# Designing a minibinder against a phosphate transporter's binding protein

Our target is the substrate-binding protein of a phosphate ABC transporter from unclassified Gammaproteobacteria, possibly just one domain of it. The site is a helical stretch and its neighboring loops, and we approach it with a helical minibinder of 63 residues. Every structure and binding outcome here is computed, not measured.

The target: MLSMLFMMSVFSVVLAEPDEEDTFYIIVNKNNSIETITIGQLSRVFTKKTKKFDNGVAALPIAQRASRSVTQLFNLRVLKKNAKQLKYYWSRKMFSGSSKPPKALSSDMEVEKFVASLQNAIGYVSQLPTSTQVKVLTVEP

The starting binder: ENEFKRRLRSIAEYLRDQGGDVLEDFREILKKFRDKIKDPEDRKAAKEVLEEEEEKEEEEEEE

A model of the two together, with the target as the first chain:
Amino acid sequence: MLSMLFMMSVFSVVLAEPDEEDTFYIIVNKNNSIETITIGQLSRVFTKKTKKFDNGVAALPIAQRASRSVTQLFNLRVLKKNAKQLKYYWSRKMFSGSSKPPKALSSDMEVEKFVASLQNAIGYVSQLPTSTQVKVLTVEP
Amino acid sequence: ENEFKRRLRSIAEYLRDQGGDVLEDFREILKKFRDKIKDPEDRKAAKEVLEEEEEKEEEEEEE
Repeated sequence: MLSMLFMMSVFSVVLAEPDEEDTFYIIVNKNNSIETITIGQLSRVFTKKTKKFDNGVAALPIAQRASRSVTQLFNLRVLKKNAKQLKYYWSRKMFSGSSKPPKALSSDMEVEKFVASLQNAIGYVSQLPTSTQVKVLTVEP
Repeated sequence: ENEFKRRLRSIAEYLRDQGGDVLEDFREILKKFRDKIKDPEDRKAAKEVLEEEEEKEEEEEEE
């Protein structure tokens, strides 16, 4: 009995490495005046229910391709939509002519470059950005 | 070009880019409703988009 408990504890200790957070980072241009954003505002911007941040500044959402893990995580956590629901959402918006999906880029680096070049852009990435021309927003519930 | 046609094409291209699982539902909806569209130009546009999609579907199978 003691040997089994000790082996289970040793197993747990051996596997206890610092884990990478299963998360994403919201980035904007360094010169953008916002510092925080709520999940609700983020959802409204990325579903294009609004074209502005709460402070009235224009918001240009930049997504990543659907095949990327970070995109799937963002859609689940922020948009609260599975892939099929999101496809129907955008199909309805495009059919009515009211909006179309955000531009989807193929990597964190492409999103960083795009956000660095446009003051009103907002995107998400899987790792902390390396560019000094972008900043990470504090995301509030 | 007809704006309705542009929207239908944009939807098909979006759904194709997303992996195609909803694209077939879109094609089926279009087949069921094309003859019920009252505006003649829009009805023609729906028929043309459906024909384009049927050609692409055949090409995908031929690979």

At the outset, the binder's first helix lies along the target, with F4, L8 and I11 gathered on target F95. Binder R7 hydrogen-bonds to the target backbone, Y14 rests on a largely nonpolar patch, and D21 pairs with target K87. Each candidate is built from the best so far, the working design, and compared with it.

## R7F and L8M

Carrying R7F and L8M, the binder is predicted to interact more weakly than the starting design. M8 touches target F95 just as leucine does. F7 lies against target M94 and F95, but a phenyl ring cannot make arginine's hydrogen bonds to the backbone of F95 and S96. That loss is a plausible cause, although the pose also shifts. We keep the start.

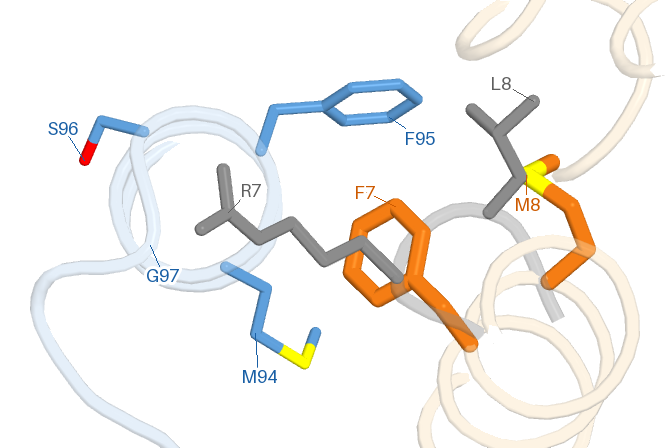
R7F and L8M beside target M94 to G97, with old side chains gray, new ones orange and target residues blue. The close-ups each come from a single predicted structure, whose polar contacts are dashed; some don't hold up in repeat predictions, and the text doesn't count them.

## F4Y, I11G and L15I

Predicted affinity following F4Y, I11G and L15I turns out far lower, with no reliable pose. All three original residues touch the target. Glycine removes the side chain lying against target S91, M94 and F95, and it favors helices poorly, so I suspect it most, though the substitutions are not separated.

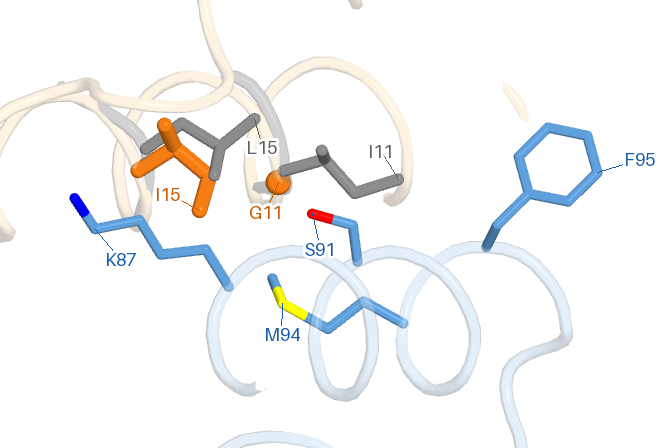
I11G and L15I, laid onto the earlier pose, with target K87, S91, M94 and F95.

## Y14H

The binder is changed by Y14H alone, and what follows is a large predicted impairment. The tyrosine spans target K87, W90, M94 and P101; with histidine, the binder cannot be placed confidently. The smaller, more polar ring probably covers this patch poorly.

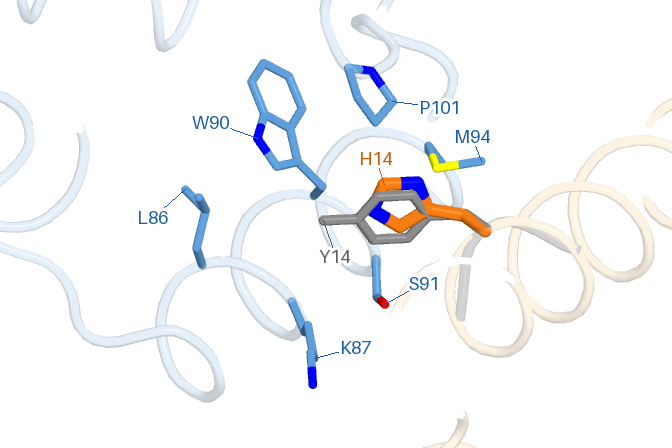
Y14H, overlaid on the earlier pose, among target L86, K87, W90, S91, M94 and P101.

## L15F, G19E and K56E

With L15F, G19E and K56E, the modelled interaction is much weaker, and the pose is uncertain. Only L15 has a steady target contact beforehand, against K87. Phenylalanine may crowd that spot, or the loop may need glycine's flexibility at 19.

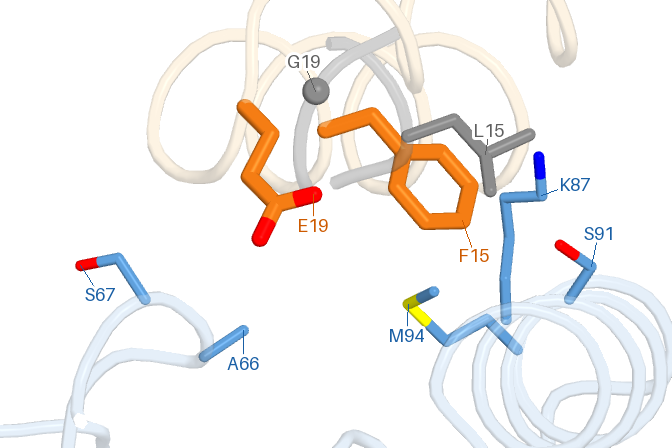
L15F and G19E near target A66, S67, K87, S91 and M94.

## G20Y

Computed affinity after G20Y is higher. Where the loop glycine makes no lasting contact, tyrosine lies against target A66 and K87, probably helping by burying more surface. The pose shifts: binder Q18 leaves K87 to hydrogen-bond with the backbone of A66, and D21 gives up its salt bridge. This becomes our working design.

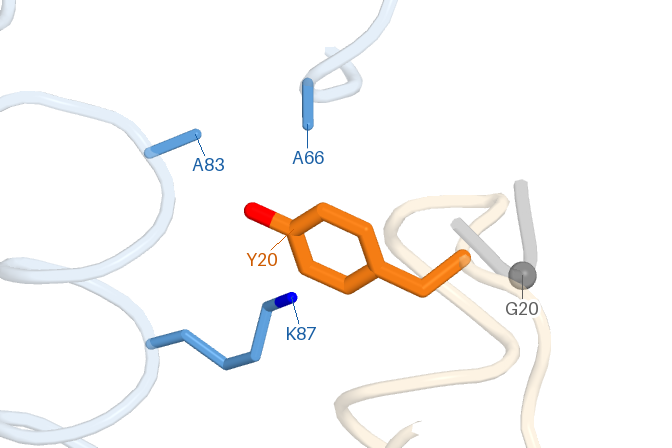
G20Y with target A66, A83 and K87, the old binder laid onto the new pose.

## I37E and K38E

We make I37E and K38E, and predicted binding suffers badly. In the working design, I37 touches target F95, while position 38 stays clear of the target either way. Glutamate at 37 loses that contact, and binder K36 and I29 also let go of target F95 and Y88. A charge likely suits this nonpolar spot poorly.

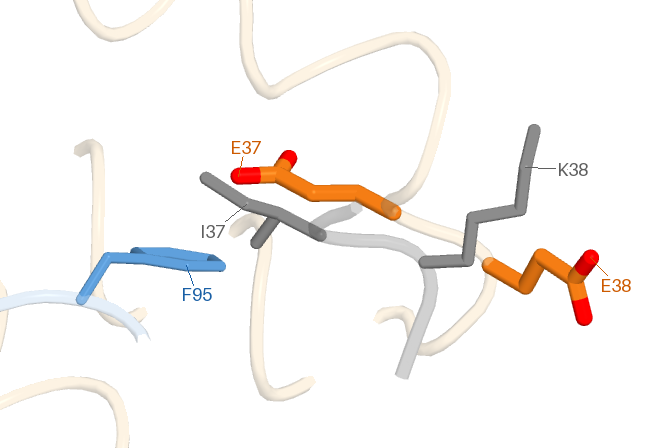
I37E and K38E with target F95.

## D25E and K32E

Bearing D25E and K32E, the binder is expected to hold less tightly. Either acid at 25 forms a salt bridge with target K87, and either residue at 32 touches target Y88. The explanation may lie nearby, where binder K36 leaves target F95 and approaches target R92, bringing like charges together.

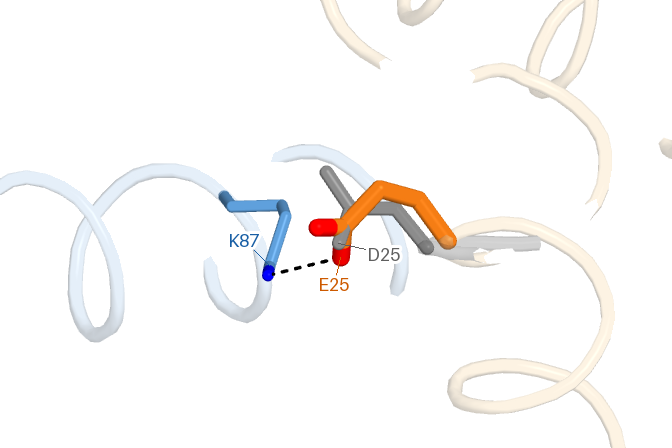
D25E beside target K87.

## S10D

Predicted affinity with S10D is essentially unchanged. Serine only grazes target M94 and K100, whereas aspartate forms a salt bridge with K100. Such a pair may gain little over the same charges sitting in water. We keep the serine.

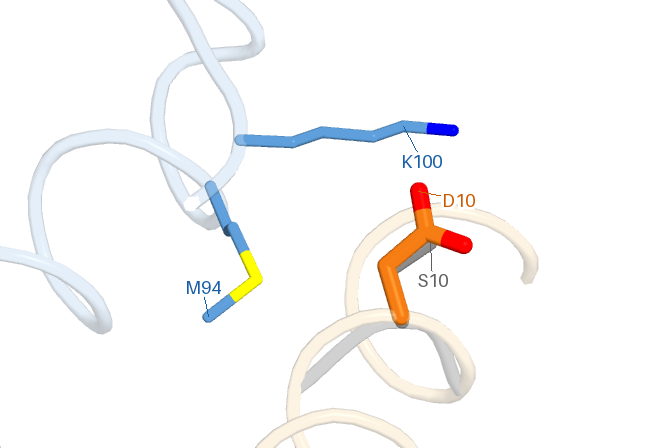
S10D near target M94 and K100.

## Y20E

Next comes Y20E, which sharply impairs modelled binding. The contacts with target A66 and K87 disappear, and the pose shifts, returning binder Q18 and D21 to K87. Despite the nearby lysine, glutamate finds no steady partner, suggesting that this position benefits from the ring's broad surface.

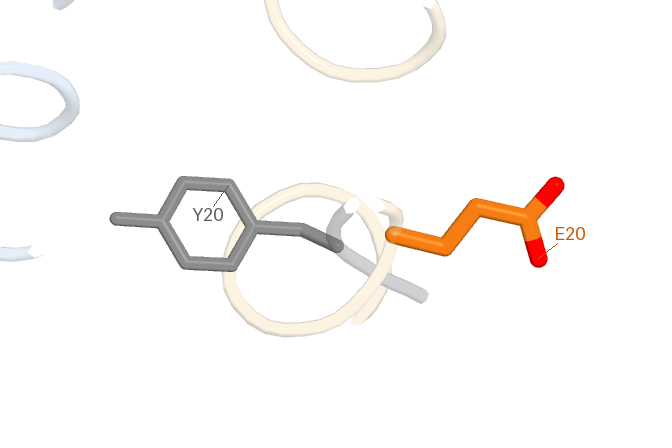
Y20E, with the old binder laid onto the new pose and no target residue near enough to draw.

## R7Y, I11M and K32F

Carrying R7Y, I11M and K32F, the binder forms a far weaker predicted interaction, without a dependable pose. Three contacts are disturbed together: R7 with the backbone of target S96, I11 with target S91, M94 and F95, and K32 with target Y88. We cannot divide the blame.

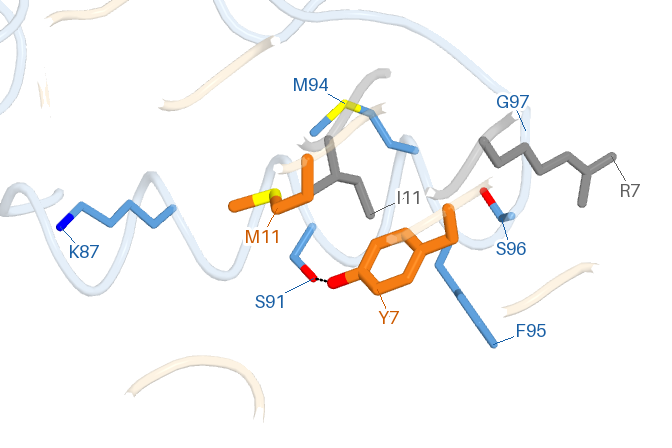
R7Y and I11M facing target K87, S91 and M94 to G97.

## R7L and R16A

Expected affinity following R7L and R16A is much lower, and the placement is uncertain. R16 only brushes target R65, whereas R7 hydrogen-bonds to the target backbone. Leucine's side chain cannot do that, which makes it the likelier cause.

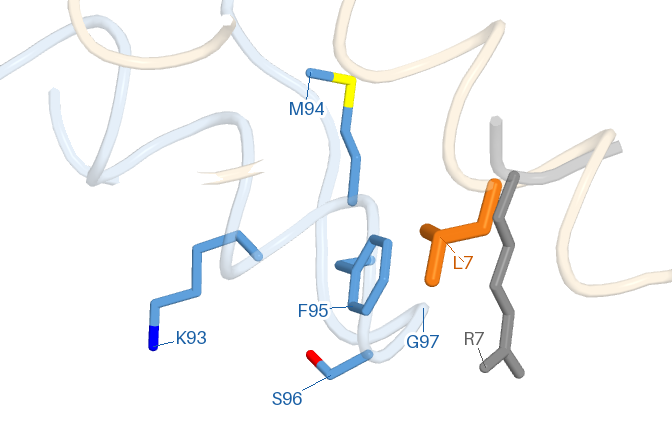
R7L, set onto the earlier pose, beside target K93 to G97.

## D17K and F33L

The binder takes D17K and F33L, and the prediction is impaired binding. D17 hardly reaches the target; K17 gains a backbone hydrogen bond to target R65, though it brings positive charge near an arginine. Meanwhile F33 covers target S91, R92 and F95, and leucine retains only F95. That smaller footprint may outweigh the new bond.

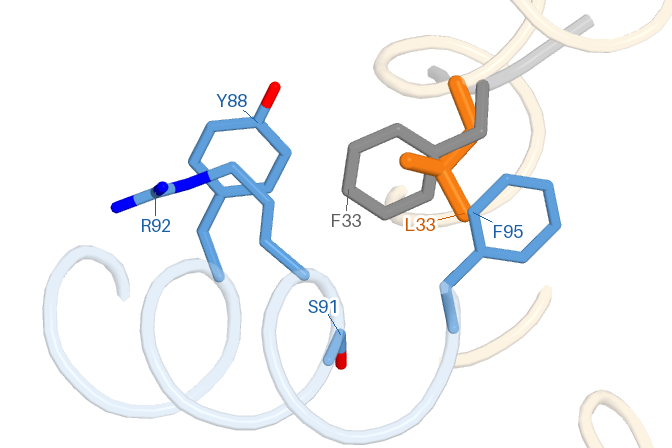
F33L with target Y88, S91, R92 and F95.

## F4Y and I29V

With F4Y and I29V, the computed interaction is weaker. Tyrosine at 4 loses phenylalanine's contact with target F95. Valine, one carbon shorter than isoleucine, still touches target S91 but no longer Y88. Either loss of packing could account for the result.

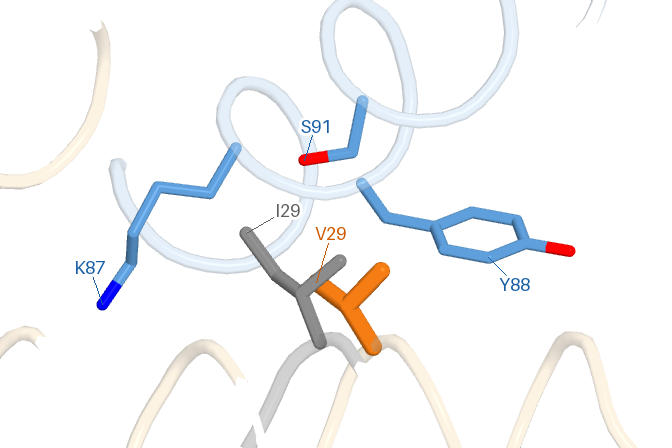
I29V beside target K87, Y88 and S91.

## D17W and K36E

Predicted affinity after D17W and K36E turns out higher. Unlike the aspartate, W17 lies against target R65, makes a backbone hydrogen bond with it, and bonds to the backbone of target A104. An indole suits an arginine's flat, charged end. E36 keeps lysine's contact with target F95 and adds a salt bridge to target R92. Either may help, and both enter the working design.

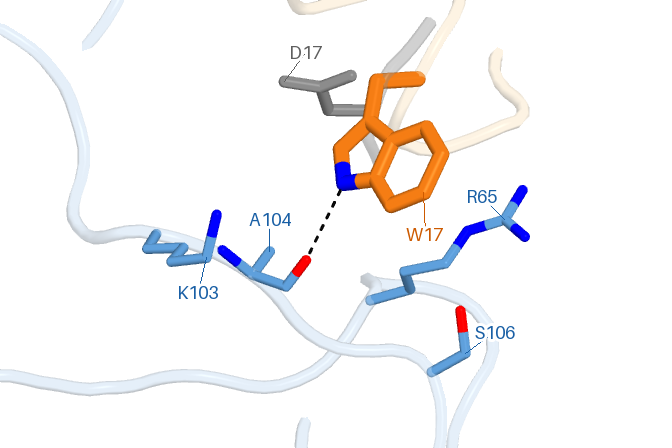
D17W among target R65, K103, A104 and S106.

## Q18N, E53V and E63Q

Now we introduce Q18N, E53V and E63Q, and modelled binding is enhanced. N18 keeps glutamine's packing and hydrogen bond at target A66, while positions 53 and 63 have no steady target contact. Elsewhere, binder R7 and Y14 gain packing as R7 and W17 lose hydrogen bonds. These trades do not clearly explain the gain. All three substitutions go forward.

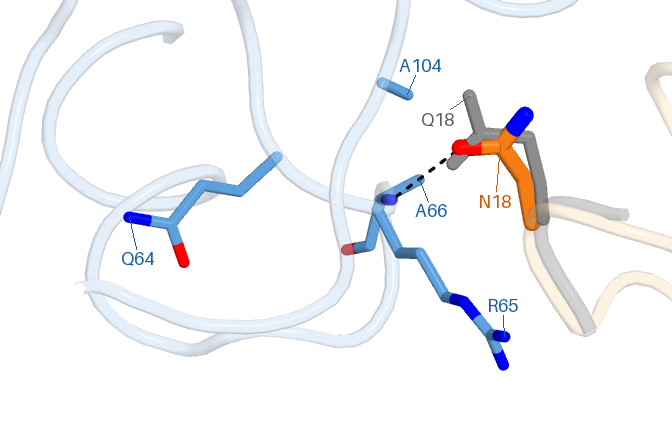
Q18N near target Q64, R65, A66 and A104.

## R7K

Carrying R7K, the binder is predicted to interact more weakly. Arginine rests against target M94, S96 and G97 and hydrogen-bonds to the backbone of F95; lysine merely skims them. Since the charge is preserved, arginine's reach and flat array of hydrogen-bond donors probably matter, which fits the earlier candidates with F, Y and L here.

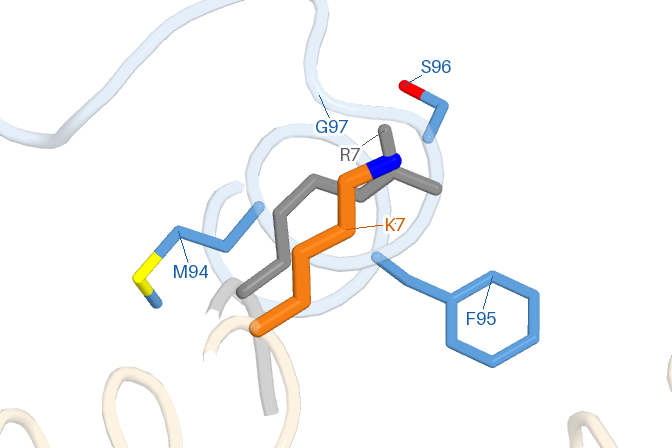
R7K beside target M94 to G97.

## N2S and V22P

Computed affinity following N2S and V22P is higher. Neither position holds a steady target contact, before or after. Yet binder R7 gains a hydrogen bond to the backbone of target M94, I11 touches target S91, and N18 pairs backbone to backbone with target S67, while Y14 leaves target K87. Proline may steady the start of the second helix, though the contacts cannot establish that. We keep both.

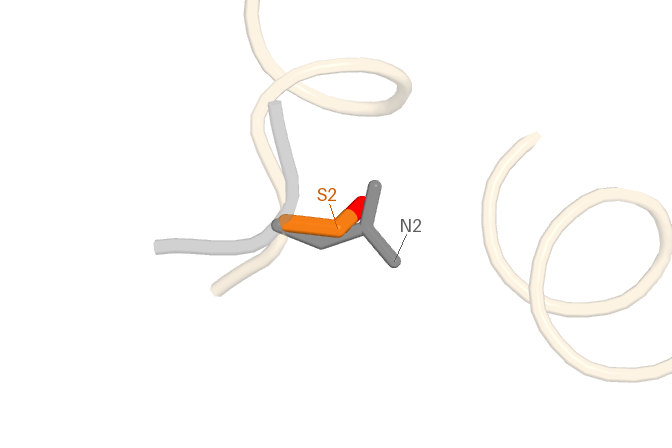
N2S, with no target residue close enough to show.

## What this target wants

That last candidate is our best overall, combining N2S, D17W, Q18N, Y20 in place of glycine, V22P, K36E, E53V and E63Q. It is predicted to bind far better than the start, with a confidently modelled interface.

The final binder: ESEFKRRLRSIAEYLRWNGYDPLEDFREILKKFRDEIKDPEDRKAAKEVLEEVEEKEEEEEEQ

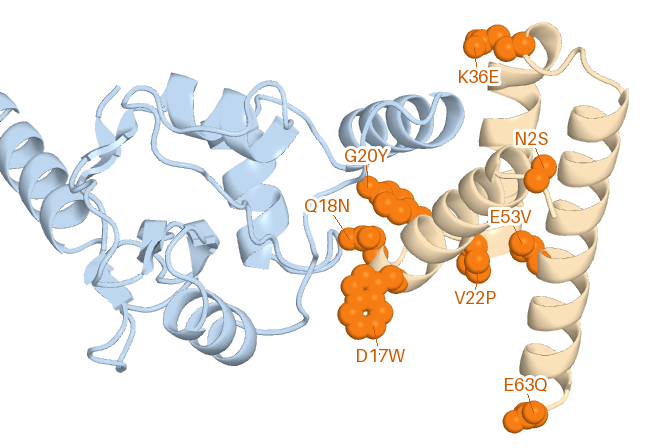
The final complex, target pale blue and binder pale orange, with side chains that differ from the start as orange spheres.

The predictions favor a nonpolar cluster around target F95, built from binder F4, L8, I11, F33 and I37, with I29 reaching target Y88 and S91. They favor arginine at 7 against the target backbone, tyrosine at 14 over target W90, M94 and P101, and tyrosine at 20 against target A66 and K87. These three preferences rest on single substitutions, our clearest evidence.

With less certainty, they favor tryptophan at 17 beside target R65, asparagine at 18 bonding to target A66, and glutamate at 36 facing target R92. Binder D25 and E28 supply acidic partners for target K87.

The predictions argue against shrinking or charging the nonpolar cluster, replacing R7 even with lysine, and trading either tyrosine for a smaller polar residue. And as S10D suggests, an added salt bridge need not improve predicted binding.